The starting design is a helical minibinder of 68 residues that rests its second and third helices against proteasome subunit alpha type-4-like from Psyllidae.

Target sequence, possibly a single domain of the protein: IQVSLAEKAVRCSRTVMGLKSENGILLICSLDEAQRHSMNRVIQISGNMIAAGTGFPGDILFLMNKAHIIADKYKLNFQQDMPLDEFVEEMADLISLNTILKSARPYRACLIVAGWDVSAGYQVYVINPDGQSSKWSAVAIGKDAVSCKSQHEKQVHTIQNMSLNMAKKLGVDIYLNTVSKDVNSMDMVWLKSVDNNIQVTRVSP

Starting binder: DRFDRLFDRAMRRNGLSGLSPERRAFMRRRMRRFYRRQAGRSPSPAVPFRAFEAALRRTRALIEELAQ

Predicted starting complex, target first:
């Protein structure tokens, strides 16, 4: 019952999209002017991972602080960036504990975490308030998730075989048709690996 | 299998046999991931019990911290 309230809070919150391509990943989130410098933007967690969340801002801030701590500790201990799949499993465990402990409430937040891993390549994950995670080629969370999913389904053949630049064009088109006609409301960040050097860039429509 | 024997031994040694099914399942899932990752990172054929038990205690500490 508490998980259903958390899921409702997410469905009432701003939209975040994630798109995987053959040569990069892209996150897009919807911001108003008051949010352009907040943790509601796409953030870089570590050299190989970017993320964005939607839901209750306090829960997102808490989870993003934990995300940085987890990734930083791994890098300190192993002198390399935390693998994306291991990171997602750790965050999912943290989130799931709040659903199994009687004295805790579920976090009212949903996260998209995306990045590069040498063994798995580019991946986009969603971590839900119940602590379950999933991989996607294209995904949206928040109030426009259903509309965005409908557009992803219309473009399934494009999504399966697209470059990062094609993903950007598709993502912007879907955003303008489903989220907001205001191009200035989007915060868009991509991550790509060039010669084993990971580049994280905030990009324009 | 070997994981199940290590897990049951570590749970008994640390007084955790009476956990709720949900907490036990969480412990087991997390310990199985630890076990798999250690086997995949090491040319050694076996995860040492002391390392397994230390990871189990860290997992228990996480649950206890959140239960407070």
């Amino acid at each position: 019952i508490q998980v259903s309230l958390a899921e409702k809070a997410v469905r009432c919150s701003r939209t975040v999209m994630g798109l995987k391509s053959e040569n990069g990943i892209l996150l897009i989130c919807s911001l108003d002017e008051a949010q352009r410098h907040s943790m509601n933007r796409v953030i870089q967690i570590s050299g190989n991972m970017i993320a964005a969340g939607t839901g209750f801002p306090g829960d997102i801030l808490f989870l993003m602080n934990k995300a940085h701590i987890i990734a930083d500790k791994y890098k300190l201990n192993f002198q390399q960036d935390m693998p994306l799949d291991e990171f997602v499993e750790e965050m999912a465990d943290l989130i799931s504990l709040n659903t199994i402990l009687k004295s805790a409430r579920p976090y009212r937040a949903c996260l998209i975490v995306a990045g590069w891993d040498v063994s798995a390549g580019y991946q986009v994950y969603v971590i839900n308030p119940d602590g379950q995670s999933s991989k996607w080629s294209a995904v949206a969370i928040g109030k426009d998730a259903v509309s965005c999913k409908s557009q992803h389904e219309k473009q399934v053949h494009t999504i399966q075989n697209m470059s990062l630049n094609m993903a950007k064009k598709l993502g912007v088109d879907i955003y303008l048709n489903t989220v907001s006609k205001d191009v200035n409301s989007m915060d868009m960040v991509w991550l790509k690996s060039v010669d084993n050097n990971i580049q994280v860039t905030r990009v324009s429509p | 299998d070997r994981f199940d024997r290590l897990f049951d031994r570590a749970m008994r040694r640390n007084g955790l046999s009476g956990l709720s099914p949900e907490r036990r399942a969480f412990m087991r899932r997390r310990m199985r991931r630890f076990y798999r990752r250690q086997a995949g990172r090491s040319p050694s054929p076996a995860v040492p019990f002391r390392a397994f038990e230390a990871a189990l205690r860290r997992t228990r500490a996480l649950i206890e911290e959140l239960a407070q």

Helix 2 lines up arginines along an acidic stretch of the target. Binder Arg30 forms salt bridges with Glu90 and Asp93, Arg33 with Glu89 and Asp93, Arg37 with Glu86 and Glu89, and Arg41 with Glu86. Arg41 also hydrogen bonds to target Tyr74. Beside this stretch lies a hydrophobic patch, where binder Phe26 covers target Leu97 and Ile100 as well as Asp93. From helix 3, Leu62 meets target Leu97, Leu66 meets Leu97 and Leu101, and Ala67 makes a backbone hydrogen bond to Ser103. All structures and effects on binding described here are computed, and none has been tested experimentally.

The first round makes the substitution L66T, which is far superior to the start by the score. Binder Thr66 touches target Leu97 and Leu101 just as the leucine does, so the differences lie elsewhere. Binder Arg23 now reaches target Leu101, Ile63 settles against Leu97, and Glu65 pairs with target Lys66, while Arg37 gives up its bridge to Glu86. The smaller side chain may let helix 3 seat more favorably. This variant becomes the working design.

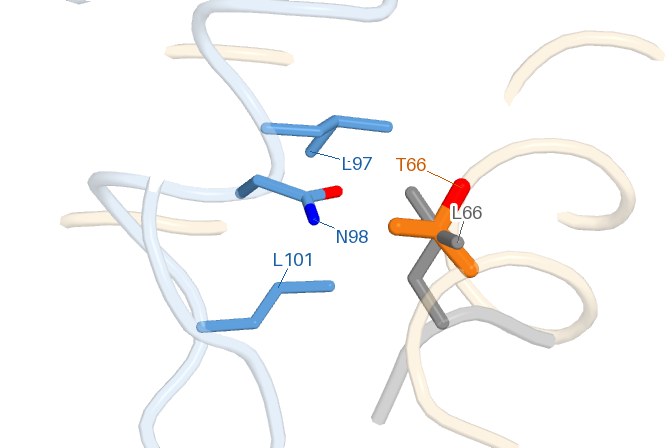
L66T beside target Leu97, Asn98 and Leu101, with the old side chain in gray, the new one in orange and target residues in blue. In every panel, a dashed line is a polar contact in that particular model; some don't hold up in repeat predictions, and the text doesn't count them.

R33K/R37K comes next and scores as inferior to the working design. Binder Lys33 keeps the salt bridge to target Asp93 but not to Glu89, and Lys37 loses Glu89 too and only grazes Glu86. Since the charge is unchanged, arginine's reach and broad guanidinium group probably matter at one or both sites.

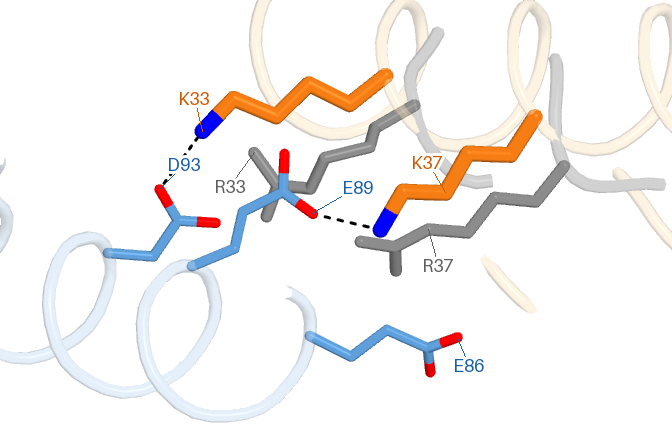
R33K/R37K with target Glu86, Glu89 and Asp93.

With F26S/R33V, the result is far inferior, and the binder cannot be placed reliably on the target. Serine removes the ring that covers target Leu97 and Ile100, and valine cannot pair with Glu89 or Asp93. Either loss could be responsible.

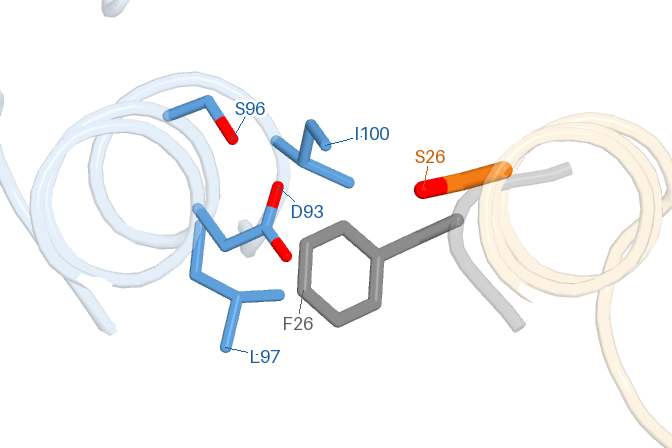
F26S, overlaid on the working design's pose, with target Asp93, Ser96, Leu97 and Ile100.

R37H, tried alone, is inferior by the score. Binder His37 only brushes target Glu86 and makes no bridge to Glu89, as might be expected of a shorter, mostly neutral side chain. Elsewhere, binder Arg29 gains a salt bridge to target Asp93, while Glu65 parts from target Lys66. Arg37 stays.

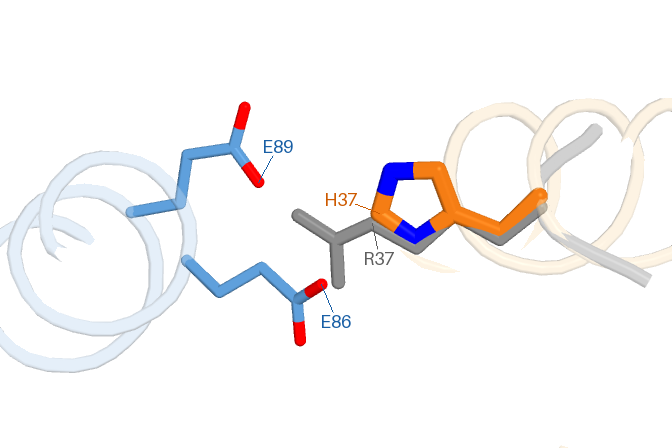
R37H with target Glu86 and Glu89.

The next round, R23Y/F26R, gives a far inferior design with no dependable binding mode. In the working design, Arg23 lies against target Leu101 and Phe26 against the adjoining patch. A charge at position 26 plausibly suits target Leu97 and Ile100 poorly, though the tyrosine's share is unknown.

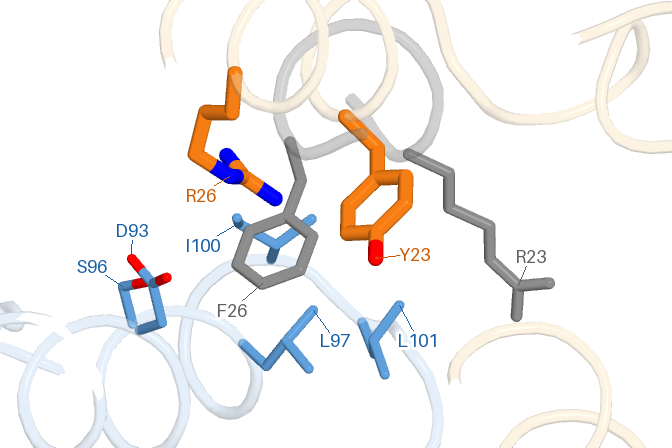
R23Y/F26R, overlaid on the working design's pose, with target Asp93, Ser96, Leu97, Ile100 and Leu101.

The pair E22Y/R30H is also far inferior by the score, leaving the complex uncertain. Binder Glu22 ordinarily leans on target Ile100, and Arg30 spans Glu90 and Asp93. Histidine is unlikely to sustain those salt bridges, but the bulky ring at position 22 may contribute as well.

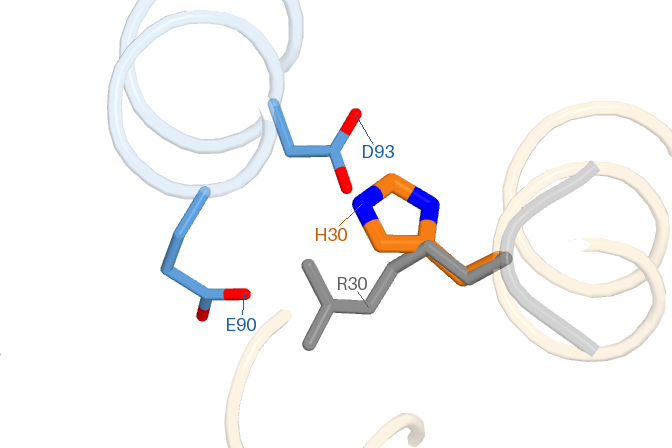
R30H, overlaid on the working design's pose, with target Glu90 and Asp93.

For R30K/A67H, the score is far inferior and no trustworthy placement emerges. Lysine keeps the charge but may fail to span target Glu90 and Asp93, while histidine adds bulk where binder Ala67 makes its backbone bond to target Ser103. The two effects cannot be separated.

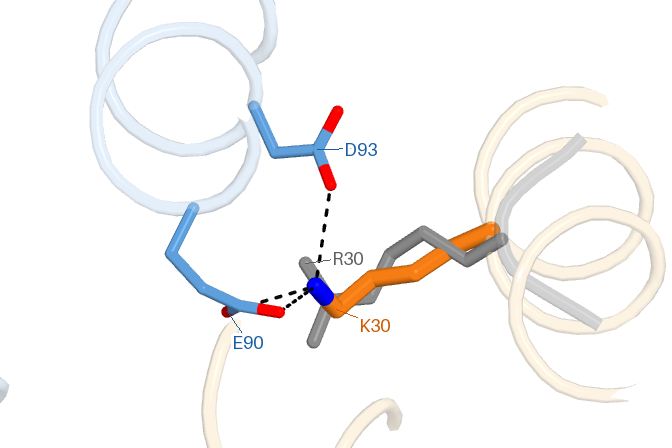
R30K with target Glu90 and Asp93.

E22R/F26Y proves far inferior to the working design, with the binder's position unresolved. One substitution reverses a charge beside target Ile100, and the other adds a hydroxyl to the ring lying on Asp93, Leu97 and Ile100. Keeping an aromatic residue at position 26 is not sufficient in this pairing.

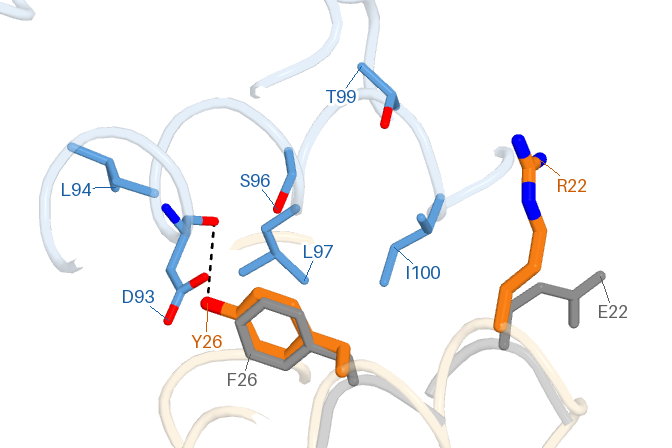
E22R/F26Y with target Asp93, Leu94, Ser96, Leu97, Thr99 and Ile100.

At the same positions, E22F/F26H is likewise far inferior by the score. There is no reliable complex to inspect, but a smaller, more polar ring at position 26 may cover target Leu97 and Ile100 poorly. Any benefit from phenylalanine near Ile100 is not enough to rescue it.

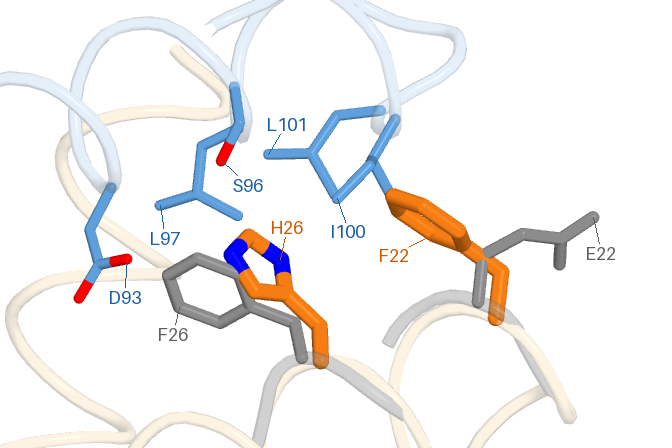
E22F/F26H, overlaid on the working design's pose, with target Asp93, Ser96, Leu97, Ile100 and Leu101.

F26M on its own comes out far inferior, again without a well-defined complex. This round isolates binder position 26. Methionine is hydrophobic but flexible, which suggests that the surface formed by target Asp93, Leu97 and Ile100 prefers a broad, rigid ring.

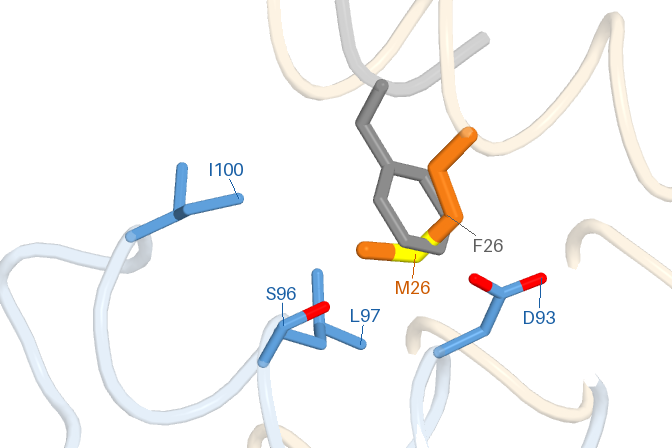
F26M with target Asp93, Ser96, Leu97 and Ile100.

In helix 3, I63R yields a far inferior score and no convincing placement. Binder Ile63 rests on target Leu97 and Leu101, and those leucines offer nothing to offset the likely cost of burying a charge.

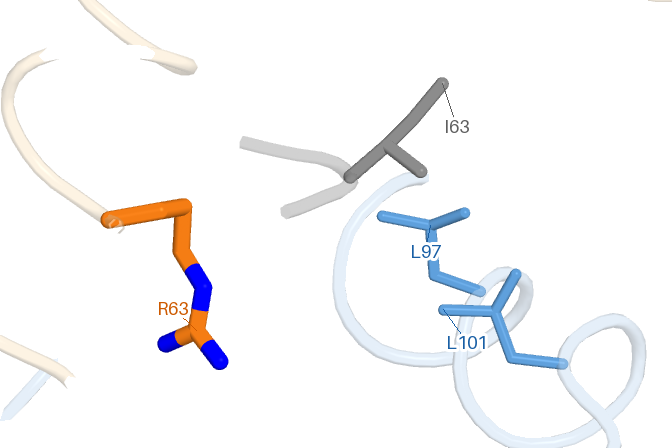
I63R, overlaid on the working design's pose, with target Leu97 and Leu101.

The following round, F26W/I63V, is superior by the score. Binder Trp26 retains the packing against target Asp93, Leu97 and Ile100 and adds a hydrogen bond to Ser96. Val63 still meets target Leu97 and Leu101, while binder Leu62 shifts from Leu97 to Leu94. The indole offers both a wide face and a hydrogen bond donor, and the smaller valine may help accommodate it, but neither can take sole credit. Both join L66T in the working design.

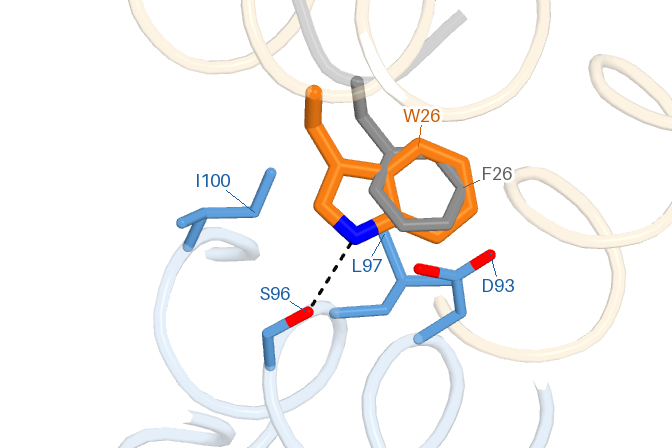
F26W with target Asp93, Ser96, Leu97 and Ile100.

Against that design, R33K/L62P is far inferior, and its docking is uncertain. Proline replaces the binder leucine touching target Leu94 and probably distorts helix 3. Lys33 may also forfeit the bridge to target Glu89, as it does in R33K/R37K.

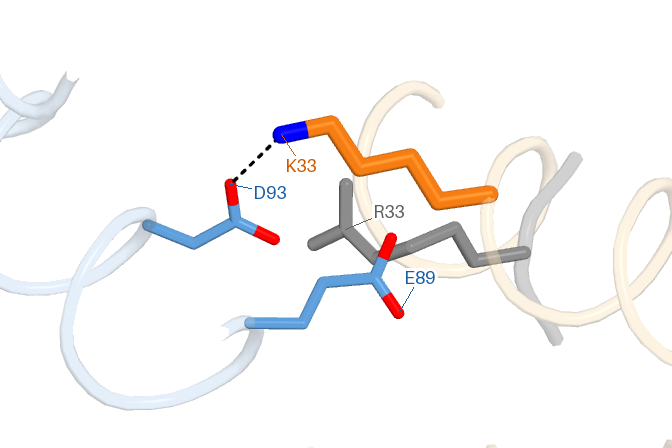
R33K with target Glu89 and Asp93.

R23V/A46T earns a superior score. Where binder Arg23 lies against target Leu101, Val23 only skims Ile100 and Leu101, and loop position 46 has no lasting contact before or after. The contacts do not explain the gain. Both substitutions are carried into the working design.

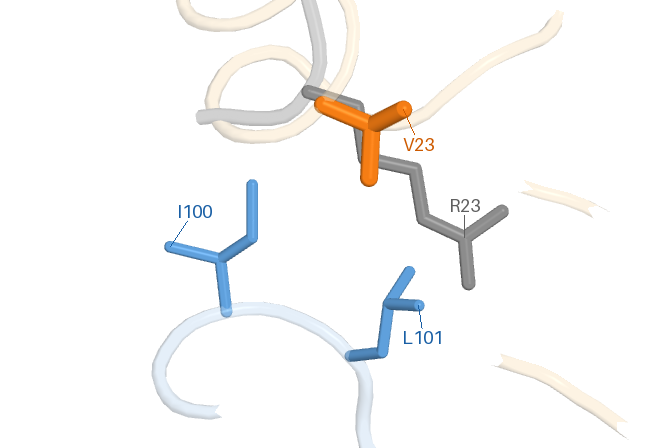
R23V with target Ile100 and Leu101.

By the score, F52A is far inferior, although neither residue at this helix 3 position steadily touches the target. Binder Arg41 loses its links to target Tyr74 and Glu86, while Arg30 gains packing against Asp93 and Leu62 against Leu97. Phe52 may brace the binder's own fold and so hold the end of helix 2 in place.

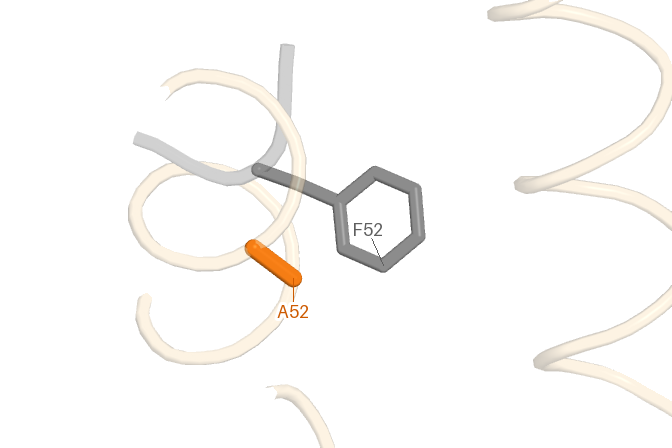
F52A, with no target residue near enough to be drawn.

D1S/R36D scores about level with the working design and is not kept. Neither binder position engages the target consistently before or after, which may be why even a charge reversal in helix 2 is tolerated.

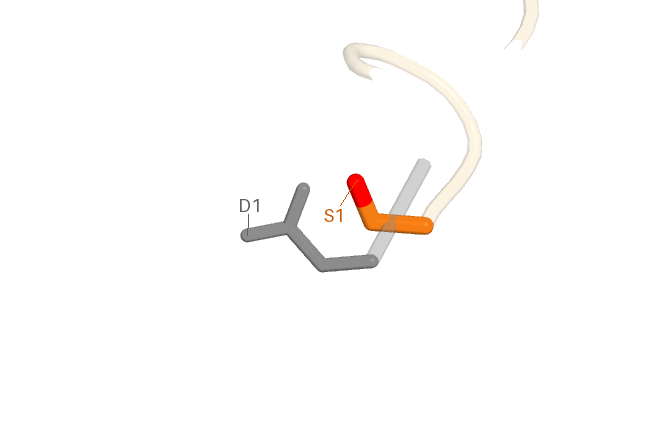
D1S, with no target residue close enough to appear.

With A55R/R58E, the score is essentially unchanged. Binder Arg55 gains a salt bridge to target Glu90, while position 58 remains without a steady partner. Binder Arg37 also pairs with target Asp85, and Arg30 packs against Asp93. These added contacts bring no clear predicted benefit, and the pair is not adopted.

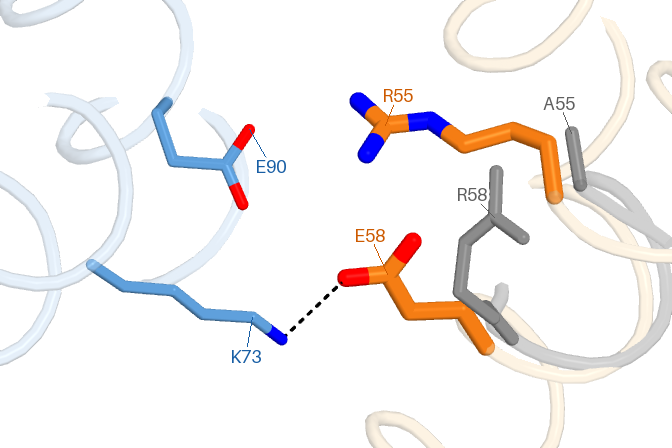
A55R/R58E with target Lys73 and Glu90.

The best design overall is R23V/F26W/A46T/I63V/L66T, which is far superior to the start by the score and has a confidently predicted interface.

Final binder: DRFDRLFDRAMRRNGLSGLSPEVRAWMRRRMRRFYRRQAGRSPSPTVPFRAFEAALRRTRALVEETAQ

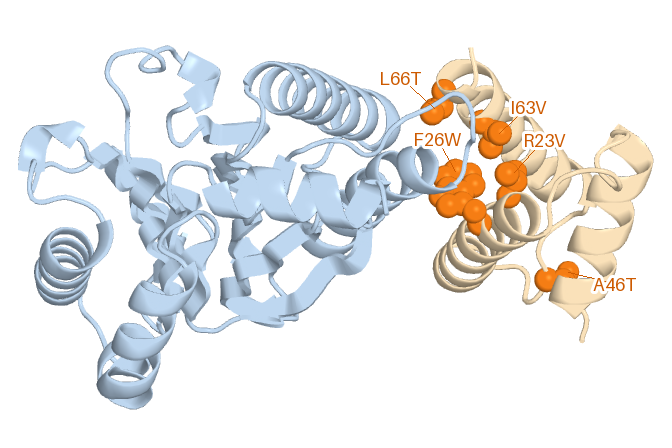
The whole final complex, with the target in pale blue, the binder in pale orange and the side chains of R23V/F26W/A46T/I63V/L66T as orange spheres.

The predictions favor a binder that serves both the target's acidic stretch and its hydrophobic patch. Arginines at binder positions 30, 33, 37 and 41 carry the pairing with target Glu86, Glu89, Glu90 and Asp93. Position 26 calls for a large, mostly nonpolar aromatic ring, and the final tryptophan covers target Leu97 and Ile100 while hydrogen bonding to Ser96 and the backbone of Asp93. On helix 3, the favored set is Leu62 against target Leu94 and compact Val63 and Thr66 over the Leu97 and Leu101 patch, supported by Glu65 pairing with target Lys66 and Ala67 making a backbone bond to Ser103.

The same predictions argue against methionine at binder position 26, histidine at 37, arginine at 63 and trimming Phe52 to alanine. On the less direct evidence of paired substitutions, they also discourage small or more polar residues at 26, shorter replacements for the other interface arginines tested, and proline within helix 3.